# Reshaping a nanobody against a bacterial rhodanese-like domain-containing protein

The target was a bacterial rhodanese-like domain-containing protein: MVVTSISRDEINSKLNKGEKIILVEALPKKYYDDMHLPGAINIPHDEVDRLAPQLLPDRSAEIIVYCASLPCPNSEIAAKRLMTLGYSNVKEYREGKQDWHEAGLPVVEQPR

The starting nanobody, numbered sequentially along its chain, was: EVQLVESGGGLVQAGGSLRLSCVASGIISSIYYMAWYRQPPGNERDWVATIVDDATGYADSVKGRFTVSRDNAKNTLYLQMNSLEPEDTATYYCWDIPGYIWGQGTLVTVSS

Computed backbone of the complex, before any changes:
Amino acid sequence: MVVTSISRDEINSKLNKGEKIILVEALPKKYYDDMHLPGAINIPHDEVDRLAPQLLPDRSAEIIVYCASLPCPNSEIAAKRLMTLGYSNVKEYREGKQDWHEAGLPVVEQPR
Amino acid sequence: EVQLVESGGGLVQAGGSLRLSCVASGIISSIYYMAWYRQPPGNERDWVATIVDDATGYADSVKGRFTVSRDNAKNTLYLQMNSLEPEDTATYYCWDIPGYIWGQGTLVTVSS
């Protein structure tokens, strides 16, 4: 099972055009709270089976899964699990939120 | 920042109906992404319903009886609950999923 990749610039282009995409951070909640892409929801990679039916009611929606950076395995694991559950339009942003942040794009951070 | 206030809870007889409201203050993201959860006395929070723009999903236990909807002009999320059963007794919470923000809850008691 091969997960389609999507680049930072393509995601940013989709957002600027107003395309309906769902950004999913596959890291544990504490990392999501620390920093995440604007509008992203949190589905940790080991909770996909439980949370996807609750949070992702449209199985045809364009879903982009990311985690911290290229070495982080969580986004691929979560993306493959979503595909197994019947989500037909799943992509992985492999460079993750570190790449997004280093490019100067806006992030959401919760105050301590 | 989004703040959420639930209302509309109360005591209702089995077979009755009740409409819960969740009023949001602050800026709502470009994609509407909200859920209802409930916490029965002495138990964990259970998923009830999710709405993402036009897509909806329901827990099996409430499907066909509960309807989630929204009124964008009033920044209000609704939960219409019909054919209520004693097992529906719980504190009901609305949740802004991308913001990870919960309301304070509204108590629903269904008497037999």

Every structure and outcome here was predicted by computation, and none was measured in an assay.

## CDR2 and CDR3

We began with T50->N + G99->T. The binder's T50 hydrogen-bonded to the backbone of target Q54 and rested on target P57, while G99 only grazed target Q110. The design scored far below the parent sequence, our running best. No reliable binding pose emerged, and the two mutations' effects could not be separated.

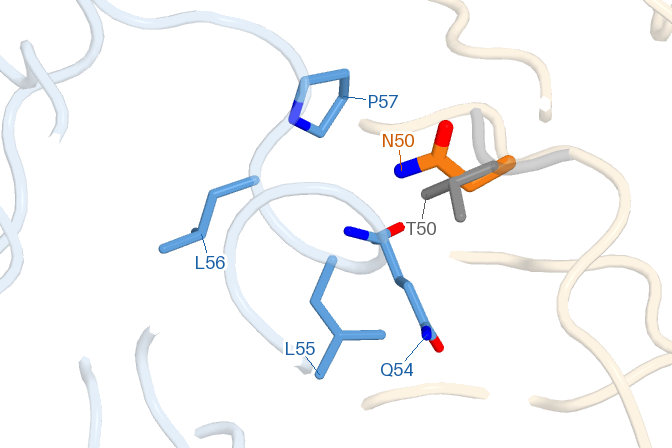
T50->N is laid onto the earlier pose near target Q54, L55 and P57, with the old side chain gray, the new one orange and target residues blue. These views use one predicted model apiece and draw its polar contacts as dashes; the text goes by what most predictions agree on, which may be fewer bonds.

Next came G57->L, at a binder glycine that brushed target P57. The modelled interface deteriorated sharply, leaving no dependable pose. Perhaps leucine crowded this edge, or the backbone needed glycine's flexibility.

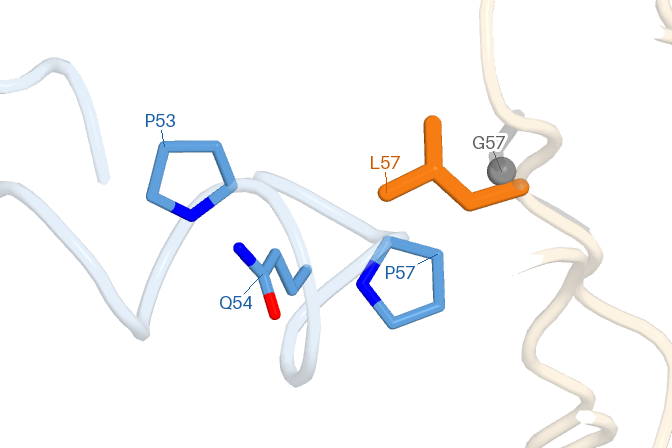
G57->L is shown with target P53, Q54 and P57.

In D53->W + I97->A, the binder exchanged an aspartate salt-bridged to target K20 and an isoleucine lying against target I41 and L55. This design scored far above the parent sequence and replaced it. W53 lay against K20, A97 only skimmed target Y32 and I41, and binder T50 gained contact with L55. Tryptophan's broad ring plausibly suited the lysine's long hydrocarbon stem, although neither mutation was tested alone.

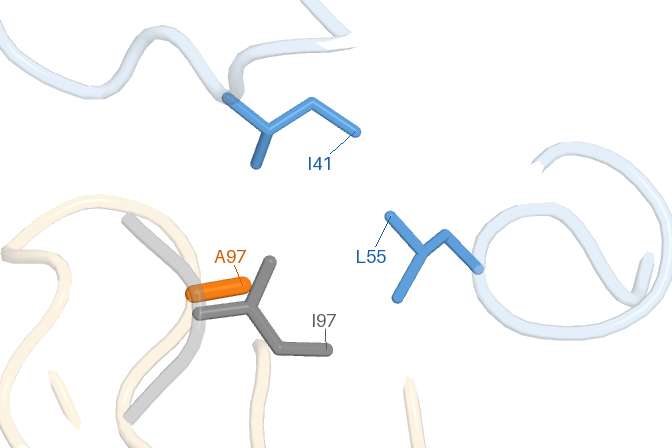
I97->A is shown with target I41 and L55.

A55->V + A97->W enlarged two lightly engaged alanines, the first near target P57 and D58, the second near target Y32 and I41. The result fell far below the parent sequence. The nanobody could not be placed with confidence, possibly because at least one site lacked room.

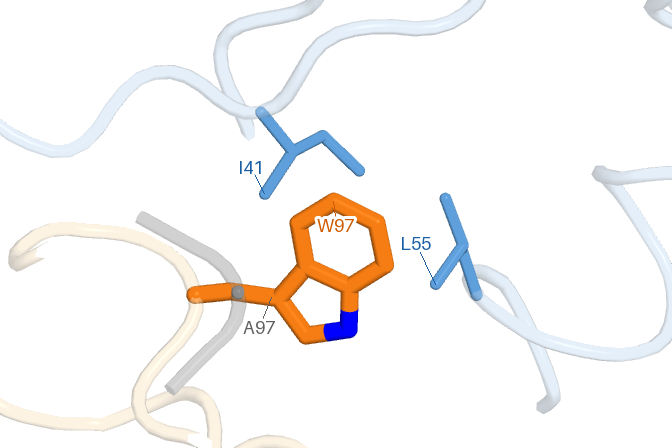
A97->W appears beside target I41 and L55.

Y100->Q changed a CDR3 tyrosine that leaned on target K29. The modelled interface improved, and the mutation was carried forward. Q100 hydrogen-bonded to K29 and settled against target Y32, although binder Y37 lost its hydrogen bond to target Q54. Here we could credit a single mutation, probably because a flexible amide met the lysine's charged tip better than the ring had.

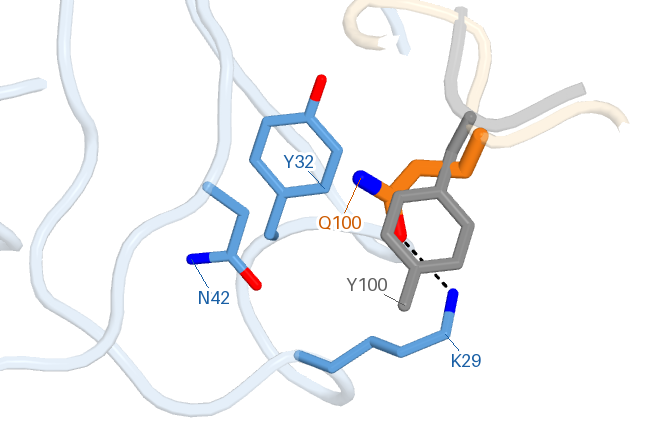
Y100->Q is shown among target K29, Y32 and N42.

## Around target G39, I41 and K20

Y32->W + Y33->V took us into CDR1. The binder's Y32 grazed target G39, while its Y33 covered target I22, I41 and L55 and hydrogen-bonded to the L55 backbone. The design scored about level with the parent sequence and was not kept. W32 found no lasting contact, and V33 retained only I41. New hydrogen bonds, from binder Y37 to target Q54 and from binder W53 to the target's I21 backbone, may have compensated.

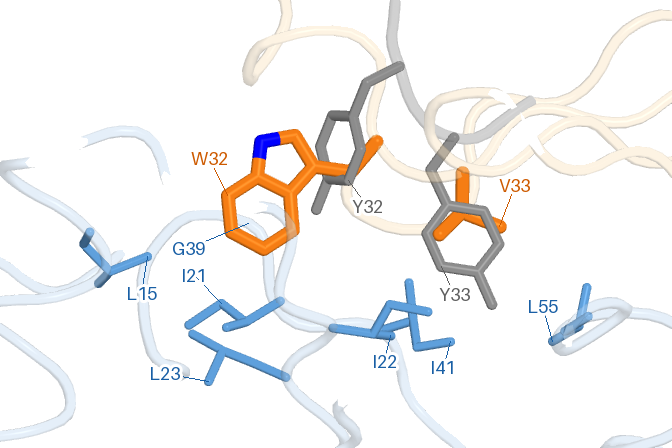
Y32->W + Y33->V is shown with target I22, G39, I41 and L55.

What about P98->E? This CDR3 proline sat against target G39 and I41, and its backbone hydrogen-bonded to target Y32. The modelled interface deteriorated greatly. E98 still met G39 and bonded to its backbone, but the Y32 bond and I41 contact were gone. A likely cost, besides that lost bond, was bringing a charge to a rather nonpolar patch.

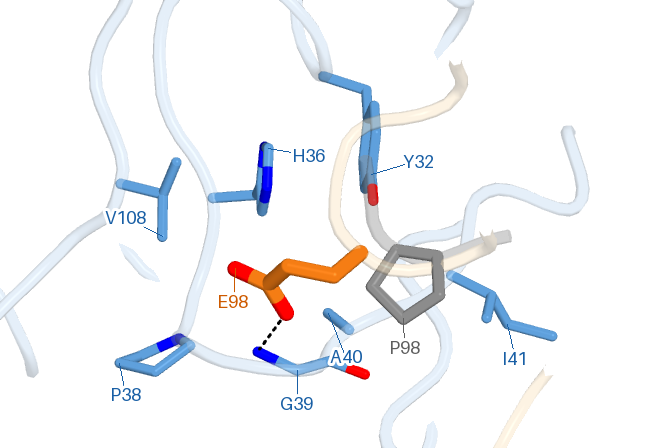
P98->E appears with target Y32, G39, A40 and I41.

Y32->M + D54->R replaced the binder tyrosine that brushed target G39 and an aspartate that now formed a salt bridge with target K20. This design landed far below the parent sequence, without a trustworthy pose. Repulsion between arginine and lysine was the natural suspect, though methionine could have contributed.

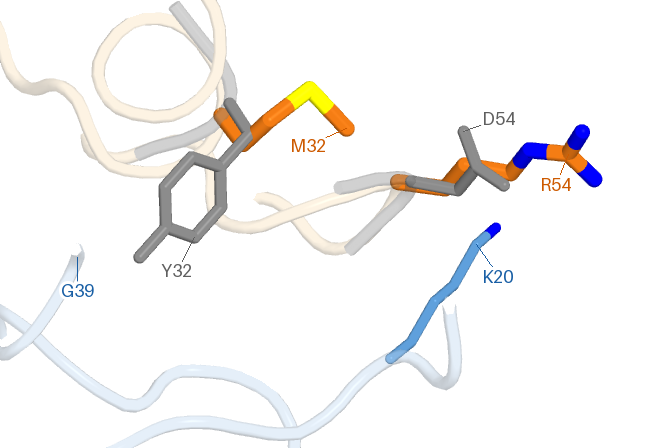
Y32->M + D54->R is shown with target K20 and G39.

Y33->S + P98->L altered two binder residues that shared target I41. Y33 also reached target I22 and L55, and P98 reached target Y32 and G39. The modelled interface deteriorated severely. S33 scarcely reached I41, L98 kept G39 and the backbone bond to Y32, and binder W47 lost its bond to the target's Q54 backbone. Uncovering I41 at both positions may have outweighed a new bond from binder W53 to the target's I21 backbone.

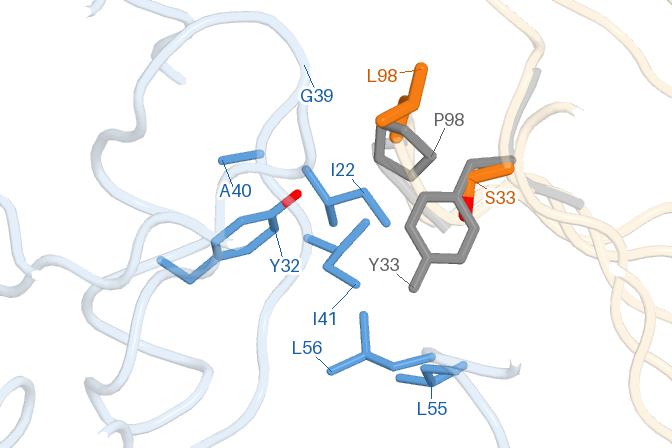
Y33->S + P98->L appears among target I22, Y32, G39, I41 and L55.

T56->S removed a methyl group from a CDR2 residue at the fringe of target P57. The modelled interface was essentially unchanged, and the parent sequence stayed. Serine made the same glancing contact, suggesting that the methyl had contributed little.

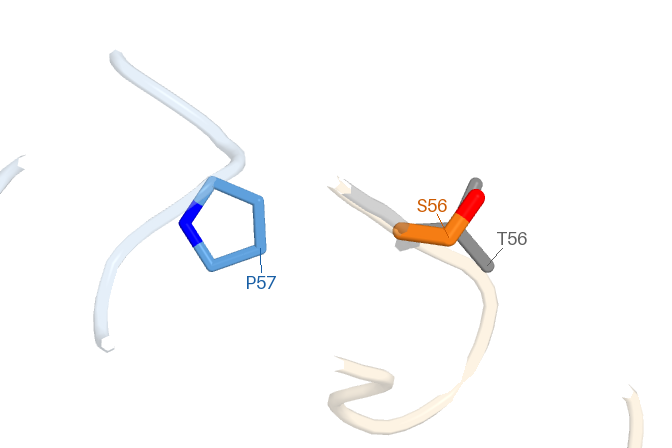
T56->S is shown beside target P57.

D54->E + P98->W lengthened the acid paired with target K20 and replaced the proline touching target Y32, G39 and I41. The design scored roughly even with the parent sequence and was set aside. E54 preserved the salt bridge. W98 lost I41 but kept the G39 contact and the Y32 bond, adding a bond to the G39 backbone. Elsewhere, binder Y37 regained its bond to target Q54, while binder Q100 lost its bond to target K29. Gains and losses apparently balanced, so proline was not indispensable in this pairing.

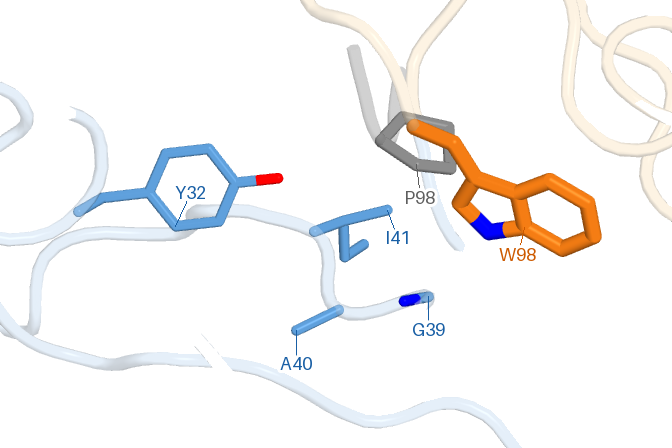
P98->W appears with target Y32, G39, A40 and I41.

## Along the target's Q54 to P57 stretch

T50->N then came on its own. The threonine bonded to the backbone of target Q54 and nestled against target L55 and P57. The design scored far below the parent sequence, with no convincing pose. This mutation could therefore have sufficed to sink the earlier design containing it. Presumably asparagine could not reproduce threonine's compact pairing of a hydroxyl for bonding and a methyl for packing.

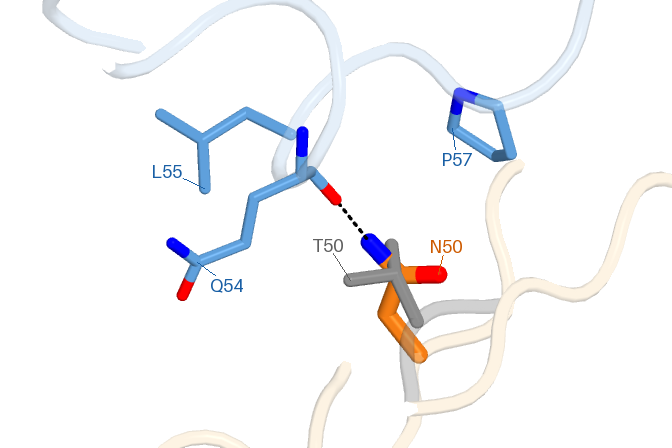
T50->N is shown with target Q54, L55 and P57.

Y33->I + G57->L replaced the tyrosine spanning target I22, I41 and L55 and the glycine beside target P57. The modelled interface deteriorated. I33 held only I41, while binder L57 met target Q54 and P57, and binder A55 also gained P57. These additions seemingly failed to repay the losses. The contacts did not explain why the pair fared less badly than G57->L had alone in an earlier parent sequence.

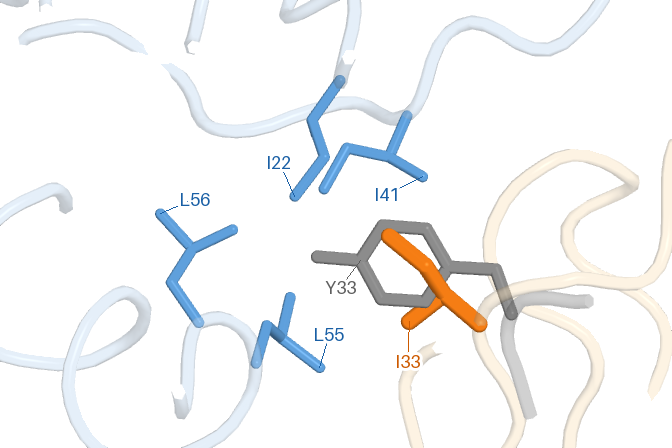
Y33->I appears beside target I22, I41 and L55.

Y33->M + A97->I changed that same tyrosine, with its bond to the target's L55 backbone, and an alanine now resting on target I41. This design scored above the parent sequence and took its place. M33 only brushed target I21, I22, G39 and I41, but the restored I97 engaged both I41 and L55. Binder Y37 bonded to target Q54, W53 bonded to the target's I21 backbone, and A55 met target P57. Isoleucine may have taken over the nonpolar surface that tyrosine vacated, though the credit belonged to the pair.

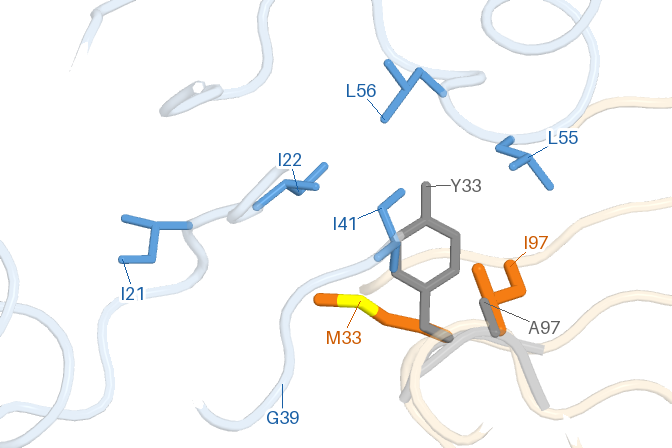
Y33->M + A97->I is shown among target I21, I22, G39, I41 and L55.

T50->F + V52->I enlarged the threonine contacting target Q54, L55 and P57 and a valine lying against target I22 and P57. The modelled interface deteriorated drastically, and no pose was credible. Phenylalanine lacked the bonding hydroxyl and probably overfilled the site, although isoleucine's share remained unknown.

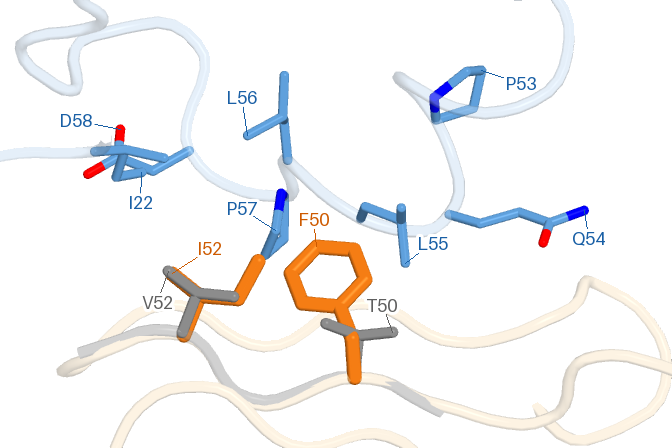
T50->F + V52->I is laid onto the earlier pose near target I22, Q54, L55 and P57.

T56->N put an amide where threonine had skimmed target P57. The design scored about the same as the parent sequence, which was retained. Asparagine touched P57 just as lightly, suggesting, as serine had, a peripheral position.

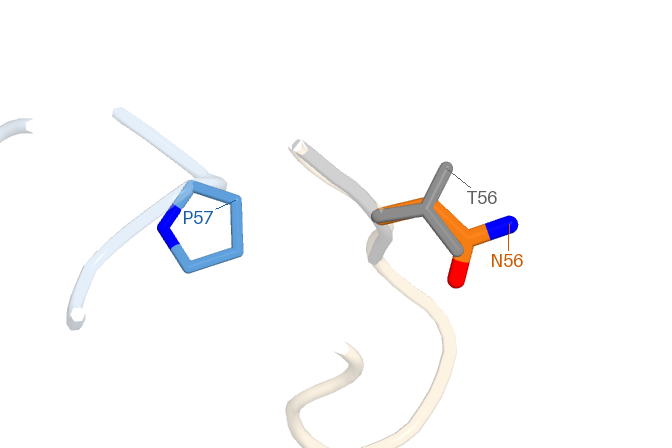
T56->N is shown beside target P57.

## The whole interface

The best design carried Y33->M + D53->W + Y100->Q, with isoleucine back at position 97. It scored far above the start, with a confidently predicted interface, and its sequence was: EVQLVESGGGLVQAGGSLRLSCVASGIISSIYMMAWYRQPPGNERDWVATIVWDATGYADSVKGRFTVSRDNAKNTLYLQMNSLEPEDTATYYCWDIPGQIWGQGTLVTVSS

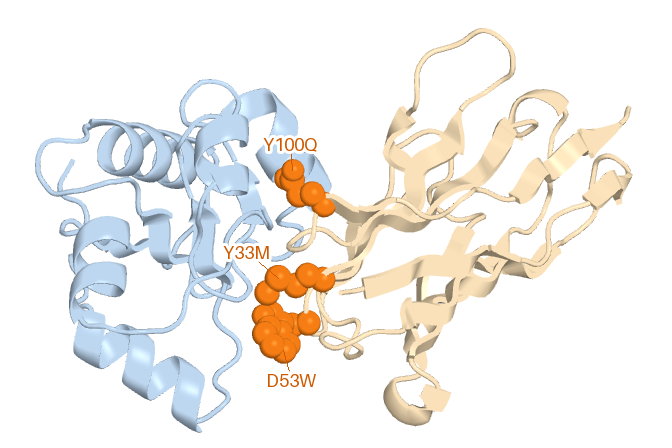
The final complex shows the target in pale blue and the binder in pale orange, with side chains that differ from the start as orange spheres.

So what did this target want? Along target Q54 to P57, the predictions favored a compact threonine at binder position 50, supported by V52 and A55 and by hydrogen bonds from framework Y37 and W47. At target K20, they favored tryptophan at binder position 53 beside an acid at 54. Over target I41 and L55, the preferred combination was the binder's nonpolar M33 and I97. Nearby, binder P98 supplied a backbone bond to target Y32, and the amide of Q100 reached target K29.

Binder position 56 tolerated both small polar replacements. The predictions disfavored asparagine at 50, leucine at 57 and glutamate at 98, each tested alone. With less certainty, since the mutations came in pairs, they also argued against a positive charge at 54, added bulk at 50 and 52 or at 55 and 97, and giving up contact with target I41 at both 33 and 98.